# Designing a minibinder for a wheat dirigent protein

The target is a dirigent protein from Triticum.

Target sequence: MAAVPPNVEVSIVPAPTTYRKTILRNLWLGRTGDDTQKSLLEVAKFGHYVVVNWTVFEGEGNGAKLVARGQGSTIGAGSWISTYVIVFVDGRCWFKGSTLQVMGNALGVNGQLAVTGGTGEFALASGIIKVDFDKLTGVDHLTVEVYTPVFLGPCYAAAEN

Starting binder: MSEEEYLKLVKELDEFIAKNFSPKDAKFLRKFFKDNPFILDRDQVTLEDHKKMAKNLVKKHNQ

Co-folded model of the target and the binder:
């Protein structure tokens, strides 16, 4: 079987010099509803595997709106490593259907998770998620800081801001 | 924490849940903590914090 040449385009581009910073505030991660998580391999700590489908609400209480879900896993690997995708579902958001890829260690009450990528409106994203755990409720308050590169063409050069 | 400290915390919390909640509420709480083992392992969260959290979780769940 002869190899078919790939349909490949290659170019070399300069590094981005501009980033769009997107801050998402007032987000609350919930773990108590139906189908929000399930232990698949339950052992003491090391090797414990949890499939997650967490809710992310904007706001608290009766007025809170479901804006995203966090889908993936948390694994006991000496520490607790969470790896998941935030999928935005709220039609009020200009980034509905976009995702953020997230990874990190979930042990601190005031911690951070890395945004390692994204899709859609968050393509090529990087950033952090600041986590503030509420000991009284068992709920995480999230602040997302996301940076997406802006690739300027000749038409956009020298814009002063 | 160590594996031993973690297992002790799990046992003590389970005993508290068994003594202090209805069977229905205990089932909910046991599922919550089974599926959220990392919450139990947070360095700045004590057994007493988990007991308070359990009460608040049940209150919210039953609203």
């Amino acid at each position: 079987m002869a190899a078919v040449p790939p349909n490949v385009e290659v170019s070399i581009v300069p590094a981005p010099t501009t980033y769009r910073k997107t801050i998402l505030r007032n987000l609350w991660l919930g773990r108590t509803g139906d189908d929000t998580q399930k232990s698949l391999l339950e052992v003491a700590k090391f090797g414990h595997y949890v499939v997650v489908n967490w809710t992310v609400f904007e706001g608290e209480g009766n007025g809170a709106k479901l804006v995203a879900r966090g889908q993936g896993s948390t694994i006991g690997a000496g520490s607790w490593i969470s790896t998941y995708v935030i999928v935005f579902v709220d039609g009020r958001c200009w980034f509905k259907g976009s995702t953020l890829q997230v990874m990190g260690n979930a042990l601190g009450v005031n911690g951070q998770l890395a945004v390692t990528g994204g899709t859609g409106e968050f393509a090529l994203a990087s950033g952090i998620i600041k986590v503030d755990f509420d000991k009284l409720t068992g709920v995480d308050h999230l602040t997302v800081e996301v940076y997406t590169p802006v690739f300027l063409g000749p038409c956009y050069a020298a814009a002063e801001n | 924490m160590s594996e031993e400290e973690y297992l002790k915390l799990v046992k003590e919390l389970d005993e508290f849940i068994a003594k202090n909640f209805s069977p229905k509420d205990a089932k909910f709480l046991r599922k919550f903590f089974k599926d959220n083992p990392f919450i139990l392992d947070r360095d700045q969260v004590t057994l007493e914090d988990h007991k308070k959290m359990a009460k608040n979780l049940v209150k919210k769940h039953n609203q």

Every structure and effect described here comes from computer prediction, and none is measured.

## Around the target's Arg31

What happens when the binder takes F32K in helix 2, I39F in helix 3 and R42E in the following loop? The candidate underperforms in silico. Originally, binder Phe32 rests on the target's Arg31 and Thr32, Ile39 on its Phe133, and Arg42 pairs with its Asp140. The new binder cannot be placed reliably, so the cause stays open.

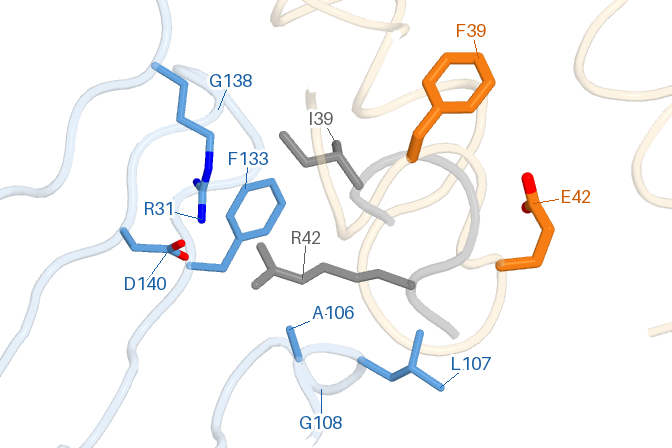
R42E and I39F, laid onto the earlier pose near the target's Arg31, Phe133 and Asp140, with old side chains gray, new ones orange and target residues blue. The close-ups each come from a single predicted structure, whose polar contacts are dashed; the text follows the consensus of the predictions, so the two can differ.

How about E3K, F38E and M53L, in helices 1, 3 and 4? The modelled interaction gets stronger, making this the running best. Binder Phe38 lay against the target's Arg31, Trp54, Thr74 and Trp80; glutamate still touches Trp80 and forms a salt bridge with Arg31. Binder Lys3 trades the target's Lys45 for Ala44, while Leu53 leaves the target's Phe133 and Lys135 to lie on Thr137 and Gly138. The new charge pair plausibly helps, but no change is isolated.

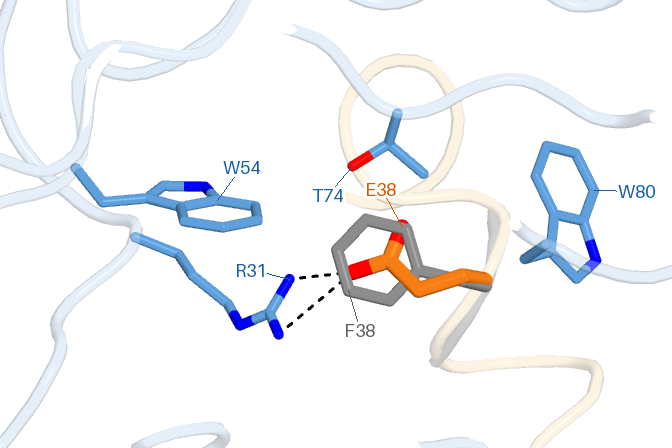
F38E beside the target's Arg31, Trp54, Thr74 and Trp80.

What does the loop change R42F do alone? It is predicted to be very damaging. It removes the binder's salt bridge to the target's Asp140, along with a like-charge encounter with target Arg31. With no trustworthy pose, the contacts cannot explain the result.

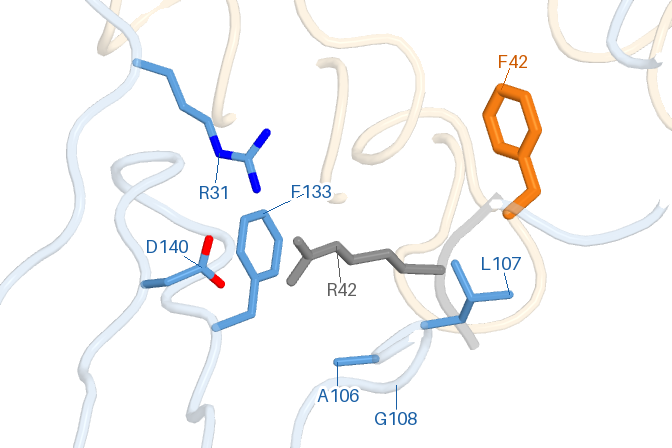
R42F, laid onto the earlier pose near the target's Leu107, Phe133 and Asp140.

And N36T, in the loop between helices 2 and 3? This is predicted to stabilize the complex and is carried forward. Binder Asn36 hydrogen-bonded to the target's Arg31; threonine still leans on that arginine but bonds to target Gln37. The binder's Lys31 and Arg42 also gain hydrogen bonds to the target backbone, at Gln37 and Ala106 respectively. A compact polar side chain may seat this turn better.

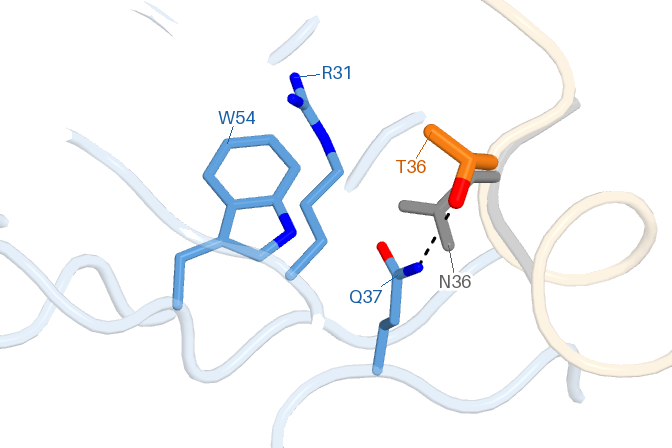
N36T with the target's Arg31, Gln37 and Trp54.

## The Gln37 strand, Trp80 and the rim

Does K55E, in helix 4, matter? It is predicted to be harmless, with no clear gain, and the running best stands. Neither side chain holds a lasting contact with the target, which probably explains why reversing the charge does so little.

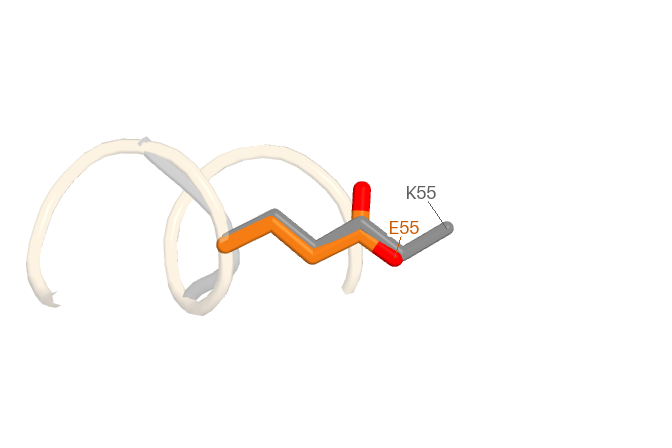
K55E, with no target residue close enough to draw.

What comes of L7M, D35A and D41Q, in helices 1, 2 and 3? The modelled interaction gets much weaker. Binder Met7 touches the target's Ala44 just as leucine did. Alanine, however, cannot make binder Asp35's hydrogen bonds to target Ser39, and glutamine gives up binder Asp41's salt bridge to target Lys45 and its hydrogen bond to Trp80. The two lost aspartates are the likelier culprits.

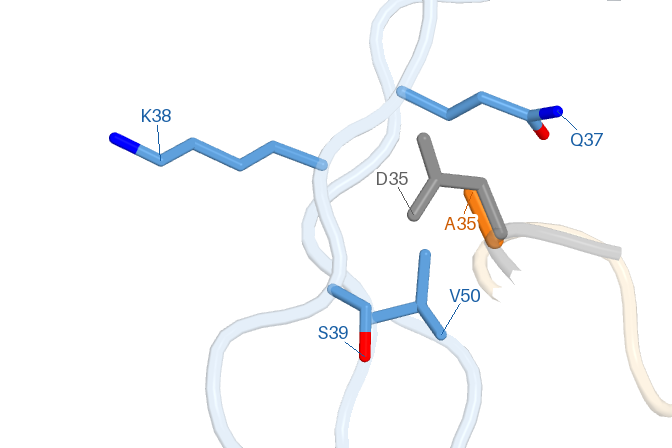
D35A by the target's Gln37, Lys38 and Ser39.

Does S2T, near the binder's N-terminus, make a difference? It is predicted to be tolerated, performing about the same, and is not kept. Serine and threonine both merely graze the target's Lys45, so an extra methyl group has little to act on.

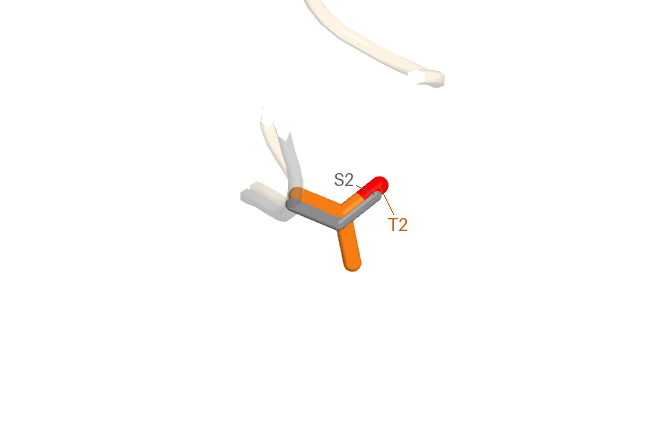
S2T, with no target residue in drawing range.

How does the binder fare with T36L, E38N and I39Q, where the loop enters helix 3? The trio is predicted to destabilize the complex severely. Leucine lacks the hydroxyl of binder Thr36, and the hydrogen bond to target Gln37 disappears. Neutral Asn38 loses the salt bridge to the target's Arg31. Binder Gln39 still meets the target's Phe133, but puts a polar amide against its ring. Any of these could contribute.

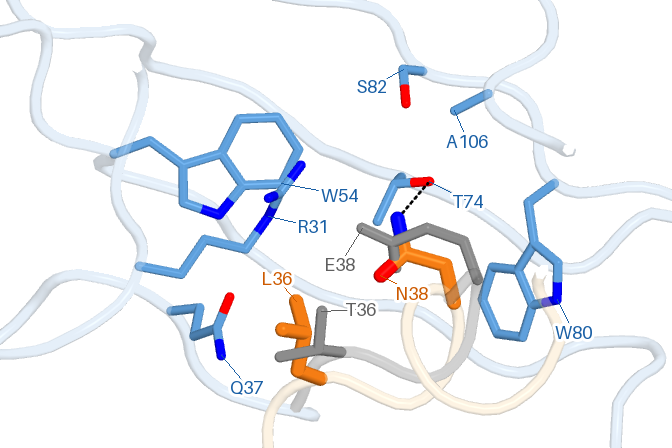
E38N and T36L near the target's Arg31, Gln37 and Trp80.

## The Lys135 loop and the central contacts

What about F32M in helix 2, with V45Q and D49E around the start of helix 4? This candidate underperforms badly in silico. Binder Met32 stays on the target's Thr32, and Glu49 preserves the salt bridge to its Lys135. Binder Gln45 loses valine's contact with the target's Phe133, suggesting that this spot prefers a nonpolar group. Two hydrogen bonds to target Gln37 also vanish, so the cost may be spread out.

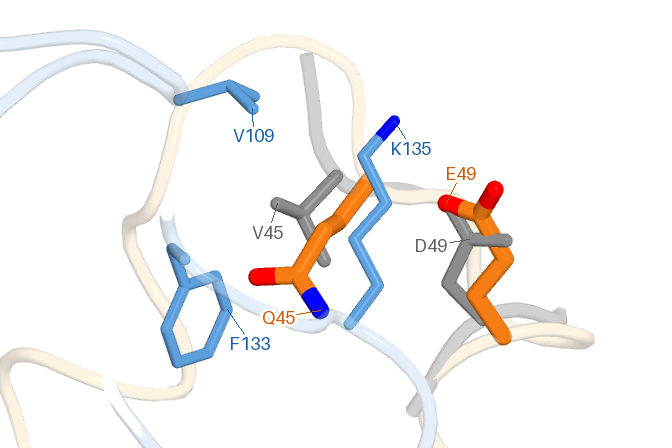
V45Q and D49E near the target's Val109, Phe133 and Lys135.

What does L57E do, further along helix 4? It is predicted to be harmful. Both side chains only brush the target's Thr32 and Thr137, so direct contacts explain little. Elsewhere, binder Phe32 leaves target Thr32, and binder Lys31 and Thr36 lose their bonds to target Gln37. Perhaps the leucine supports the binder's own fold.

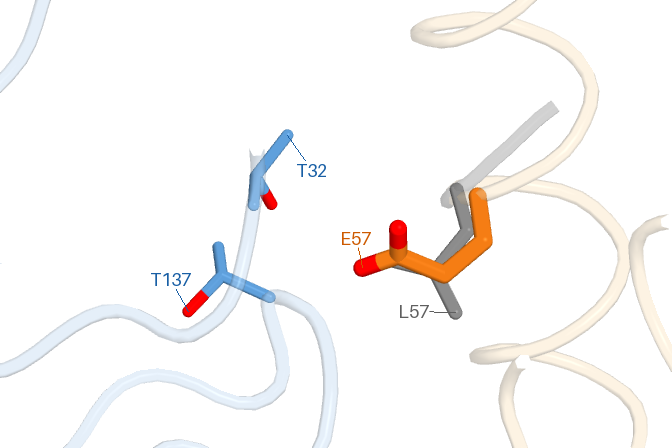
L57E near the target's Thr32 and Thr137.

How do the loop changes T36A and R42I combine with L53A in helix 4? They are predicted to be highly damaging. Binder Ala36 cannot hydrogen-bond to the target's Gln37, and Ala53 no longer covers its Thr137 and Gly138. Binder Ile42 retains contact with the target's Leu107 and Phe133 but drops arginine's bonds to Ala106 and Asp140. All three side chains shrink, probably loosening the fit in several places.

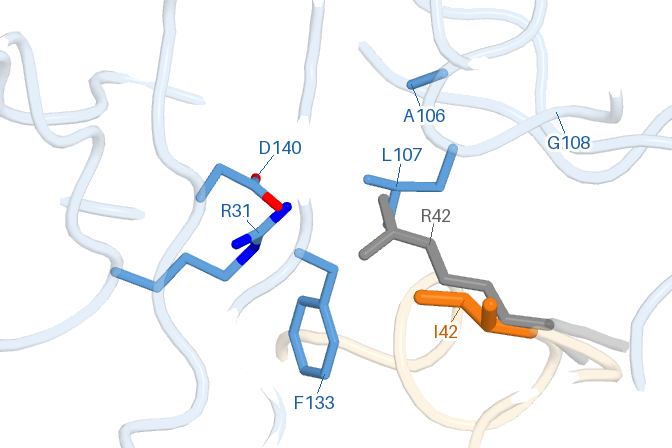
R42I among the target's Ala106, Leu107, Phe133 and Asp140.

What follows from K34D and D35Y in helix 2, plus E38K in helix 3? The modelled interaction weakens sharply. Binder Asp34 now sits near the target's negative Glu42, and binder Lys38 near its positive Arg31, where there had been a salt bridge. The hydrogen bonds from binder positions 34 and 35 to target Ser39 are gone too. Repulsion and lost strand contacts are both plausible causes.

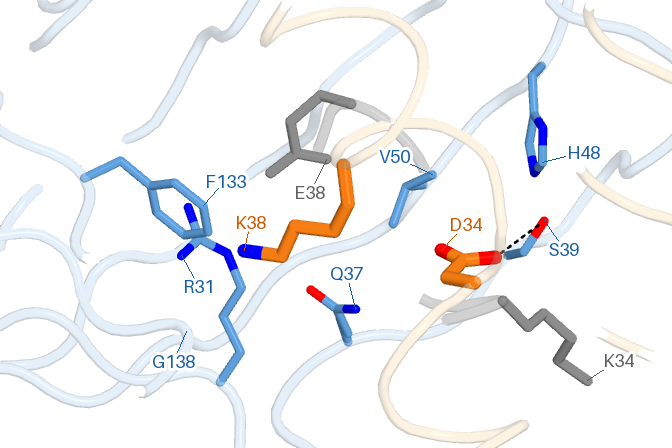
E38K and K34D near the target's Arg31, Ser39 and His48, with the old binder laid onto the new pose.

What is the effect of D49P in helix 4? The candidate underperforms the running best in silico. Binder Asp49 formed a salt bridge with the target's Lys135, which proline hardly reaches. Proline also lacks a backbone NH and may distort the helix. The distant pairing of binder Glu38 with target Arg31 breaks as well, so the effect may extend beyond one missing charge.

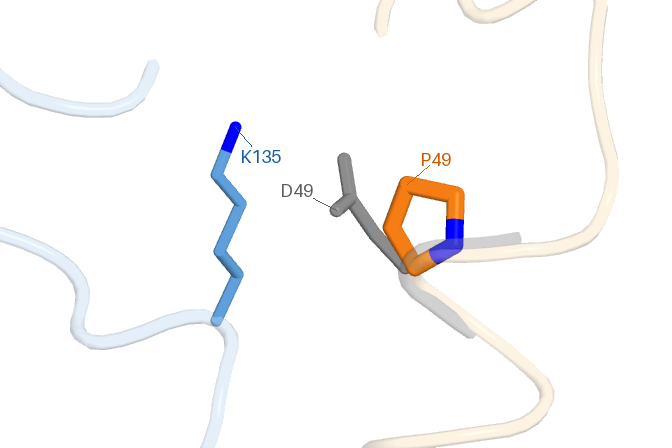
D49P beside the target's Lys135.

## The surfaces around Trp80 and Phe133

How does P37L, at the start of helix 3, perform? It is predicted to destabilize the complex greatly. Binder Pro37 nestles against the target's His48, Val50 and Trp80. Leucine loses Val50, and the binder's Tyr6 and Leu7 come away from target Trp80 and Ala44. Proline's compact, rigid ring likely both fits this spot and sets the helix's position.

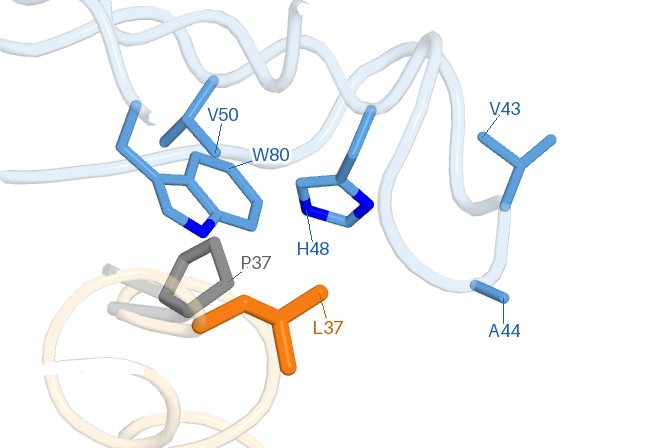
P37L among the target's His48, Val50 and Trp80.

What if the loop changes R42F and Q44D come together with K55E? The combination is predicted to be advantageous and becomes the running best. Binder Phe42 spreads across the target's Ala106, Leu107, Gly108 and Phe133, giving up the Asp140 salt bridge but removing a positive charge near Arg31. Binder Asp44 loses a backbone hydrogen bond to target Lys135 and only skims it, while Glu55 makes no lasting contact.

An aromatic ring suits this largely nonpolar patch, yet R42F alone fared very poorly, before N36T was adopted, and K55E alone was neutral. The phenylalanine's value apparently depends on context, perhaps on binder Asp44 or Thr36.

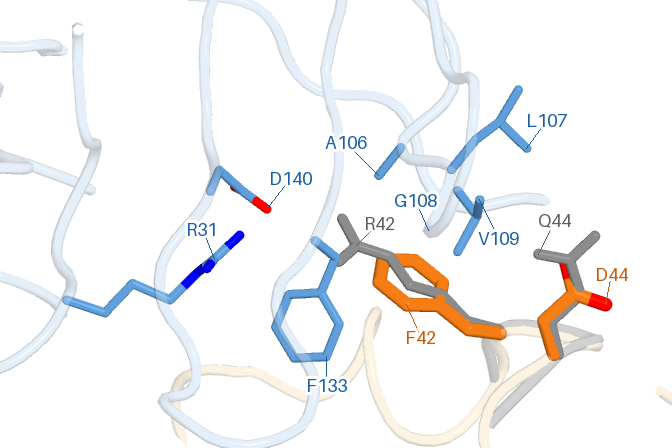
R42F and Q44D near the target's Ala106, Leu107, Gly108, Val109 and Phe133.

And what of L53Y in helix 4? The modelled interaction gets weaker. Tyrosine covers the same target residues as leucine, Thr137 and Gly138, while the binder loses contacts elsewhere with the target's Trp80, Gln37 and His48. The larger ring may nudge the binder out of position.

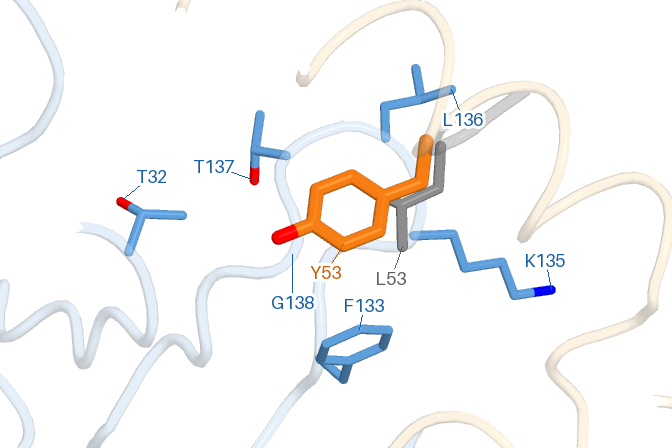
L53Y by the target's Phe133, Thr137 and Gly138.

## What this target asks of a binder

The best design overall carries E3K, N36T, F38E, R42F, Q44D, M53L and K55E. It far outperforms the starting binder in silico, with a confidently predicted interface.

Its sequence: MSKEEYLKLVKELDEFIAKNFSPKDAKFLRKFFKDTPEILDFDDVTLEDHKKLAENLVKKHNQ

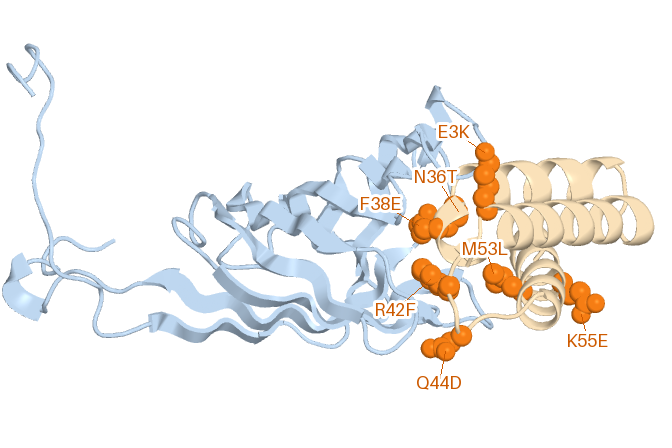
The final complex, with the target pale blue, the binder pale orange and side chains that differ from the start as orange spheres.

Single changes give the clearest guidance. The predictions favor binder Thr36 beside the target's Gln37, compact Pro37 against its His48, Val50 and Trp80, and an acidic residue at binder position 49 facing its Lys135. Leucine is preferred over tyrosine at binder position 53 and over glutamate at 57.

Grouped changes suggest, less firmly, that the target's Arg31, Lys45 and Ser39 are best met by the binder's Glu38, Asp41 and Asp35, respectively. The predictions also favor nonpolar binder residues at 39 and 45 against the target's Phe133, joined by Phe42 only in the setting that includes Thr36, Asp44 and Glu55. Binder positions 2 and 55 appear permissive.

The models argue against placing like charges by the target's Arg31 or Glu42, removing hydrogen bonds to its Gln37–Ser39 strand, putting proline at binder position 49, or adding bulk at 37 and 53.